Client: The site has a tyrosine on a helix, among acidic and hydrophobic neighbours. It belongs to molybdopterin synthase from Methanosarcinales archaeon ANME-1 ERB7, and the chain here may be just one domain.

The target sequence is: MITEQDISIDGAVRAMKKSDIGAIVTFIGAVRADEGLKGMAVEIKDNAQAELEQLKRDAVDTFDIEAVEIIHRHGLLEVGDDIVAILVGAKHRTEAFRACEYLIDLLRINETIRLKELR

The starting nanobody is: QVQLQESGGGLVQPGGSLRLSCAASGTKSMLYTVGWYRQAPGKERELVASIFRSGRILYAESVEGRFTISRDNVKNTLYLQMNSLKPEDTAMYYCRDQVLGSWGQGTQVTVSS

Predicted starting complex, target first:
């Protein structure tokens, strides 16, 4: 899901809970207060939503996991704003951690969503 | 447990080419969703290219058009063809089996004039 709105982590976690999910791993990426950094511009291409859904399918096809959610903001962000949340639900924690780490890596190389530092 | 061994690194001039190989051995796993990572001195390890179980391929923007990932499922070998090499490609290159989280020992690529 791509949105301009703030990310509700509690809402996303509650929406993922199911009886067959024993672990939920959450990654939150935020704009850091680096020296000289004033904010972040997040630009998206027309196919960004479709590519996010494909990455979720790739994770489910690769790992033994039950659910994946990716919430990515776009537009102009300030220092301290959340950029992205990745949630992975699985029966056991190892698969959830592995899939979450891989999704982070995939998003960093994803060309349909571009992060530009504003200095 | 899968054992991964990278090879094919070396010293090359800017504009040159190298072909990396990652041979997999072990008791059970085949490389279905696998990737190449690199780590330059003082930097975090970063994903360079991934090939999914489906055959879908993704590249980091910094290498797209210059690098080609491929695999041979019969030989359990992953490849990275690196063309038009630049000094910023200098790093230790690792292959990884994403399902098992296994890493190879790495192979050094150095691009310098």
């Amino acid at each position: 899901m791509i949105t301009e709105q703030d990310i509700s982590i509690d809402g996303a976690v509650r929406a993922m809970k199911k009886s067959d999910i024993g672990a939920i791993v959450t990654f939150i990426g935020a704009v850091r207060a680096d020296e000289g950094l004033k904010g972040m511009a997040v630009e998206i291409k027309d196919n960004a939503q479709a590519e996010l859904e494909q990455l979720k399918r790739d994770a489910v096809d690769t790992f033994d996991i039950e659910a994946v959610e990716i919430i990515h903001r776009h537009g102009l962000l300030e220092v301290g704003d959340d950029i992205v949340a990745i949630l992975v639900g699985a029966k056991h924690r190892t698969e959830a951690f592995r899939a979450c780490e891989y999704l982070i890596d995939l998003l960093r190389i994803n060309e349909t969503i571009r992060l530009k530092e504003l200095r | 447990q899968v054992q991964l061994q990278e090879s094919g690194g070396g010293l090359v001039q800017p504009g040159g080419s190298l072909r990396l190989s990652c041979a997999a051995s072990g008791t059970k796993s085949m490389l279905y969703t696998v990737g190449w990572y690199r780590q330059a001195p003082g930097k975090e390890r970063e994903l360079v290219a991934s090939i999914f179980r489906s055959g879908r391929i993704l590249y980091a923007e910094s290498v797209e058009g210059r690098f080609t990932i491929s695999r041979d499922n019969v030989k359990n070998t992953l490849y990275l063809q690196m063309n038009s090499l630049k000094p910023e490609d200098t790093a230790m290159y690792y292959c990884r089996d994403q399902v098992l989280g296994s890493w190879g020992q790495g192979t050094q690529v150095t691009v310098s004039s």

Consultant: That tyrosine is Y102, numbering each chain sequentially without an antibody scheme. The binder's T33, S50, F52 and Q98 all meet it, while its framework lies against the target's D105, L106 and I109. Every structure and binding effect here comes from computer prediction, with no laboratory measurement behind it.

Client: In the binder's CDR2, S50 hydrogen-bonds to the target's Y102, and F52 rests on D58, Y102 and L106. Briefly, what do S50Y and F52Y together do to binding?

Consultant: They are predicted to impair it severely. The candidate finds no reliable pose. Two tyrosines may crowd the helical face, but neither can be blamed individually.

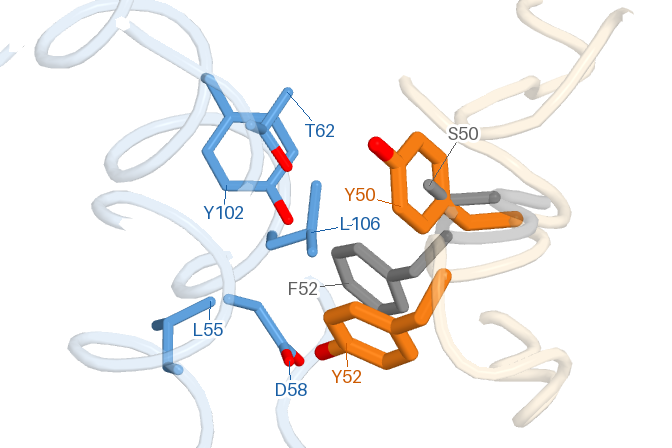
Binder substitutions S50Y and F52Y near target D58, Y102 and L106, with old side chains gray, new ones orange and target residues blue. In every panel, a dashed line is a polar contact in that particular model; a bond that most other predictions lack is treated as absent in the text.

Client: Is F52Y paired with R53M a downgrade? The binder's R53 only grazes the target's D61.

Consultant: Yes, a large predicted downgrade, again with an uncertain pose. Both candidates share F52Y, which casts suspicion on the added hydroxyl without isolating it.

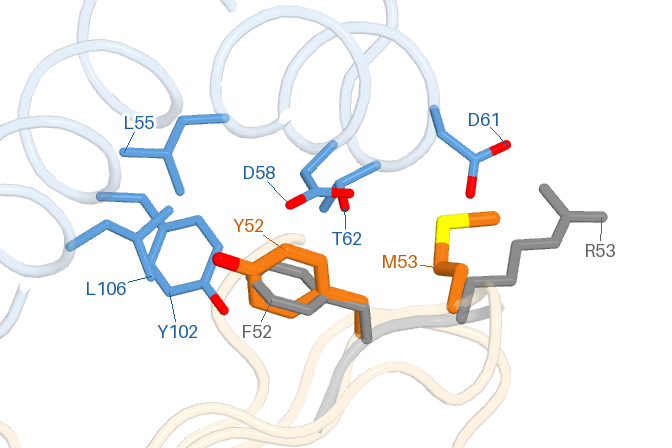
F52Y and R53M, overlaid on the earlier design's pose, near target D58, D61 and Y102.

Client: Does F52T, replacing that ring against the target's D58, Y102 and L106, outperform the starting design?

Consultant: Yes, it is predicted to, and it becomes the working design. T52 touches only D58. The binder's L58 now reaches the target's L106, while S50 loses its hydrogen bond to Y102. A smaller side chain may let CDR2 settle more comfortably.

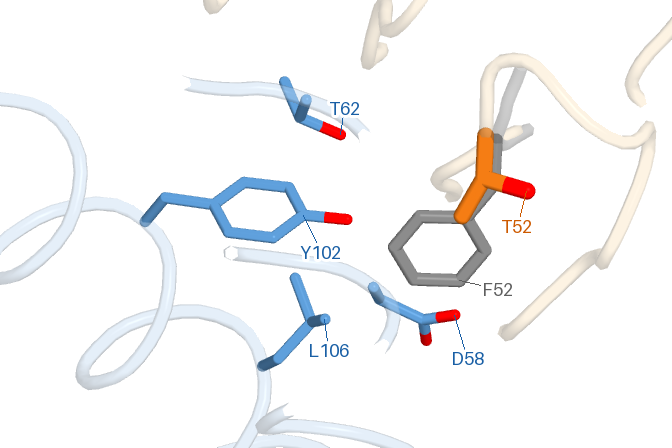
F52T beside target D58, T62, Y102 and L106.

Client: The binder's L58 leans on the target's L106, and Y59 just brushes I109 and E111. After L58Q and Y59H, does it attach better?

Consultant: No, far less well in the prediction, with no dependable pose. A polar glutamine plausibly suits L106 poorly, though the histidine may contribute.

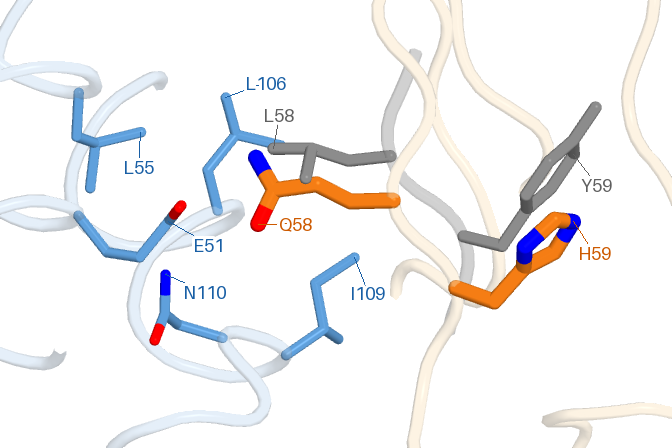
L58Q and Y59H near target L55, L106 and I109.

Client: In CDR3, the binder's R96 forms a salt bridge with the target's E101, and the binder's G101 hardly meets the target's R98. Imagine R96H with G101L. How would affinity compare?

Consultant: Predicted affinity is much lower. H96 keeps no stable contact, while the new leucine lies against the target's R98. Either the lost charge pair or the replaced glycine could be responsible.

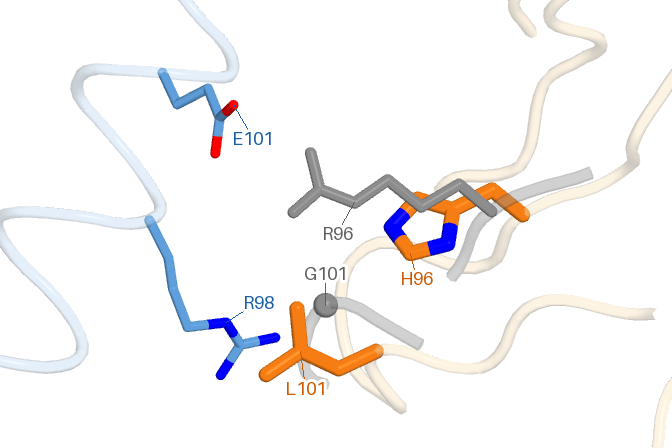
R96H and G101L beside target R98 and E101.

Client: Briefly, what does G101R alone do, at that glycine skimming the target's R98?

Consultant: It impairs predicted binding sharply. The new arginine rests on the target's R98 and forms a salt bridge with E101, so the added contacts don't explain the loss. Since leucine also appears in a much weaker candidate, the loop may need glycine's flexibility or small size.

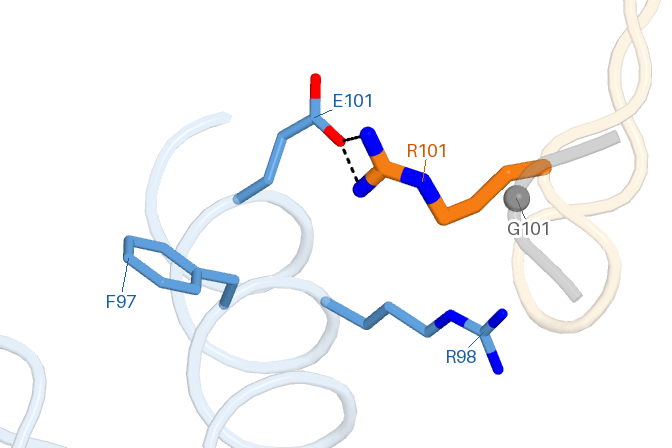
G101R beside target F97, R98 and E101.

Client: The binder's T52 sits against the target's D58. Should T52R count as a downgrade?

Consultant: Yes, a steep one in the prediction, and the pose becomes unreliable. Arginine complements aspartate in charge, but it may be too long for this spot.

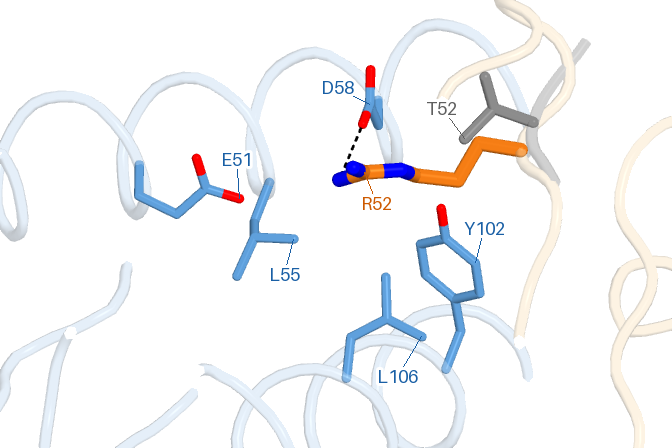
T52R near target D58, Y102 and L106.

Client: In CDR1, the binder's T33 hydrogen-bonds to the target's T62 and nestles against it and Y102, while R96 pairs with E101. Does T33L with R96N outperform the working design?

Consultant: No, it is predicted to underperform badly. L33 touches T62, F63 and Y102 but cannot make threonine's hydrogen bond. N96 has no lasting contact, and the binder's Q98 comes away from Y102. Extra hydrophobic contact apparently fails to repay those losses.

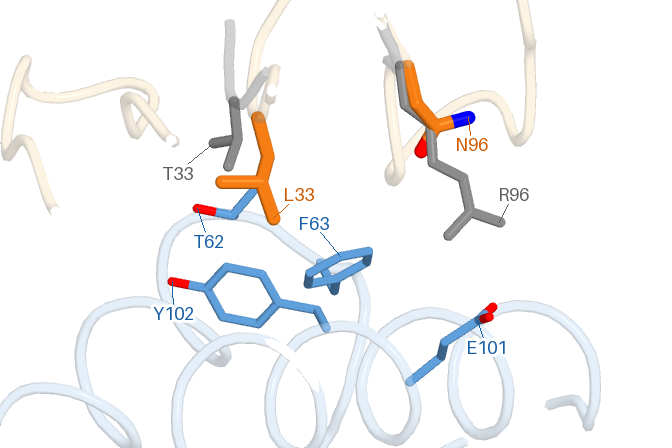
T33L and R96N with target T62, F63, E101 and Y102.

Client: The binder's R56, in CDR2, makes salt bridges with the target's E51 and D58 and lies along Q54. After R56K, does it attach better?

Consultant: No, it is expected to attach far less well, and no convincing pose emerges. Lysine keeps the charge, so arginine's reach and broad guanidinium group are probably what span the two acids.

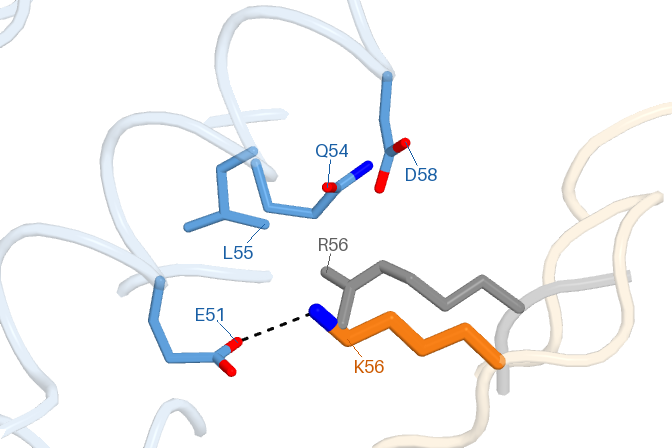
R56K facing target E51, Q54 and D58.

Client: The binder's S54 has no consistent contact, and its Q98 rests on the target's Y102. Imagine S54K with Q98F. How does affinity compare?

Consultant: Predicted affinity is higher, and both enter the working design. K54 forms a salt bridge with the target's D61, and F98 keeps the contact with Y102. A positive charge suits that acidic edge and a ring suits the tyrosine, so either could supply the gain.

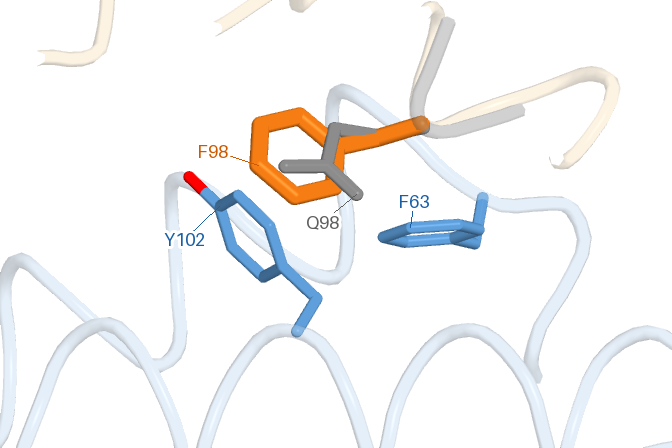
Q98F beside target F63 and Y102.

Client: The binder's R56 pairs with the target's E51 and D58, and R96 with E101. Briefly, what do R56Y and R96Y do to binding?

Consultant: They are predicted to impair it greatly, leaving no trustworthy pose. Neutral tyrosines cannot replace those salt bridges, which is the likely cause, although the two effects cannot be separated.

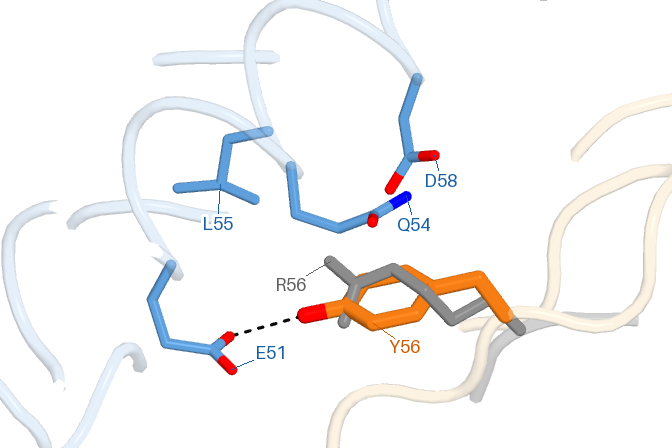
R56Y facing target E51, Q54 and D58.

Client: In CDR3, the binder's V99 touches the target's T62, and both V99 and L100 hydrogen-bond through their backbones to the target's R98. Is V99P with L100S a downgrade?

Consultant: No, it is a predicted upgrade, and both are carried forward. P99 and S100 make the same contacts as before, so contacts don't explain the gain. Proline might steady the loop, or serine might remove needless hydrophobic surface.

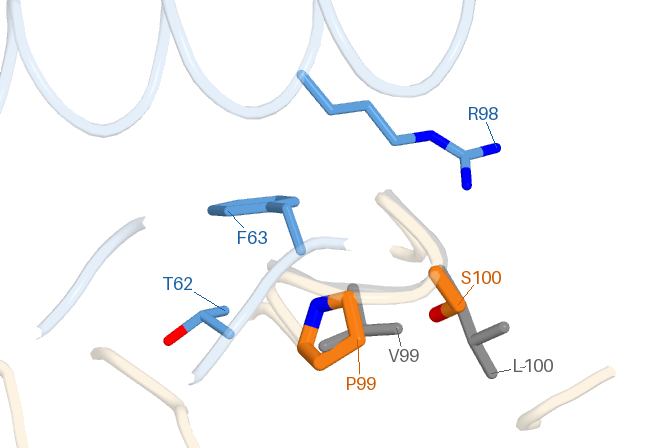
V99P and L100S near target T62, F63 and R98.

Client: The binder's F98 now lies against the target's F63 as well as Y102, and R53 still grazes D61. Does R53N with F98K outperform the working design?

Consultant: No, it falls far short in the prediction, and its placement is uncertain. Burying a charge among aromatic rings is a plausible cost, since neutral glutamine and phenylalanine are both accommodated there. R53N may also play a part.

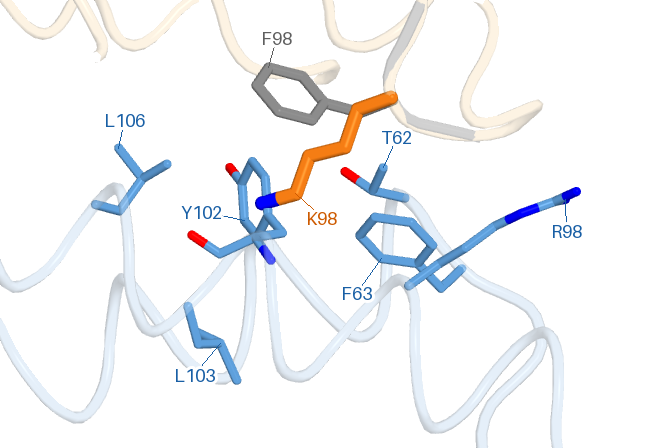
F98K, overlaid on the earlier design's pose, near target F63 and Y102.

Client: With T52L replacing the threonine against the target's D58, does the binder attach better?

Consultant: No, less well, according to the prediction. L52 reaches Y102 and L106, and the binder's R53 settles on D61. However, T33 loses its hydrogen bond to T62, R56 leaves Q54, and F98 leaves F63. As with the other large residues at 52, bulk seems to compromise the surrounding fit.

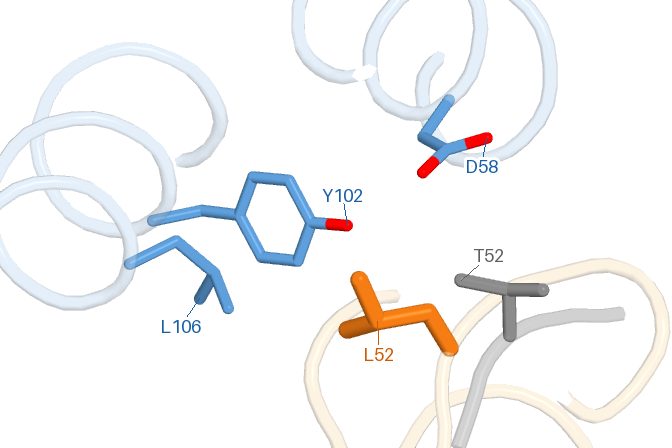
T52L beside target D58, Y102 and L106.

Client: The binder's T33 hydrogen-bonds to the target's T62 and touches Y102, while Y59 only skims I109. Imagine T33H with Y59V. Where does affinity land?

Consultant: Predicted affinity is lower. H33 hydrogen-bonds to both T62 and Y102, and V59 remains marginal, but the binder's T52 loses D58 and its F98 loses F63. The larger histidine may displace its neighbours, though it isn't isolated here.

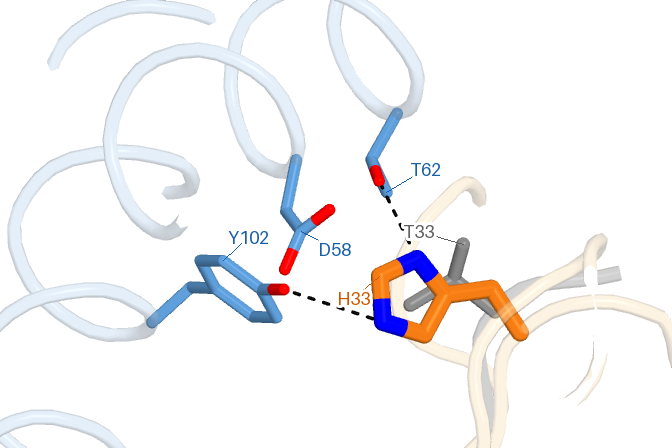
T33H beside target D58, T62 and Y102.

Client: In the working design, the binder's R53 and K54 each make only glancing contact with the target's D61. Briefly, what do R53K and K54R do to binding?

Consultant: They have essentially no predicted effect, so the working design stays. R54 forms a salt bridge with D61, while K53 scarcely reaches it. This edge seems to accept either arrangement of positive charges.

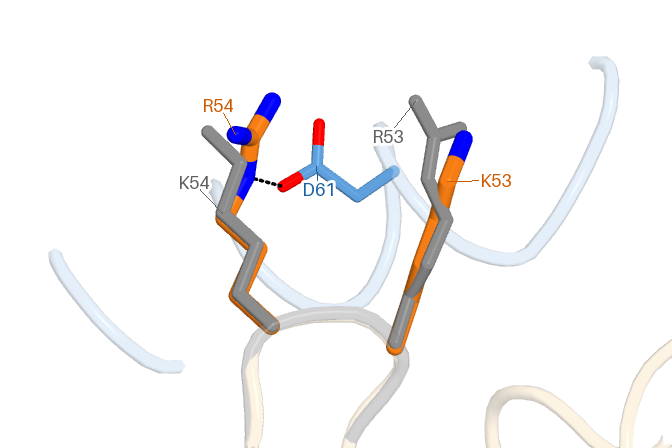
R53K and K54R near target D61.

Client: Which design comes out best overall?

Consultant: The one carrying F52T, S54K, Q98F, V99P and L100S. It is predicted to bind far better than the start, with a confidently modelled interface.

Its sequence is: QVQLQESGGGLVQPGGSLRLSCAASGTKSMLYTVGWYRQAPGKERELVASITRKGRILYAESVEGRFTISRDNVKNTLYLQMNSLKPEDTAMYYCRDFPSGSWGQGTQVTVSS

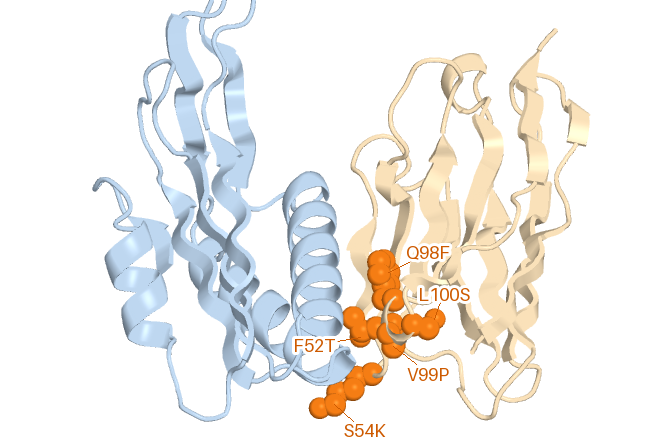
The whole final complex, with the target pale blue, the binder pale orange and side chains that differ from the start as orange spheres.

Client: What does this target want from a binder?

Consultant: The predictions favor compact side chains beside the target's Y102: threonine at binder position 33, hydrogen-bonding to T62, and threonine at 52, against D58. The binder's F98 covers F63 and Y102, while P99 and S100 offer their backbones to the target's R98. The target's L106 and I109 are met by the binder's hydrophobic L47, L58 and A60, and Y37 hydrogen-bonds to D105. Of these, positions 37, 47 and 60 are never varied.

For the target's acids, the predictions favor arginine at binder position 56, spanning E51 and D58, where even lysine fares poorly. They also favor keeping R96 opposite E101, though it is only ever replaced alongside another substitution.

They disfavor bulk at binder position 52 and replacing glycine at 101. Less certainly, they disfavor larger residues at 33 and 50, a polar one at 58 and a charge at 98. An added contact is worth little in these models if it disturbs the fit around it.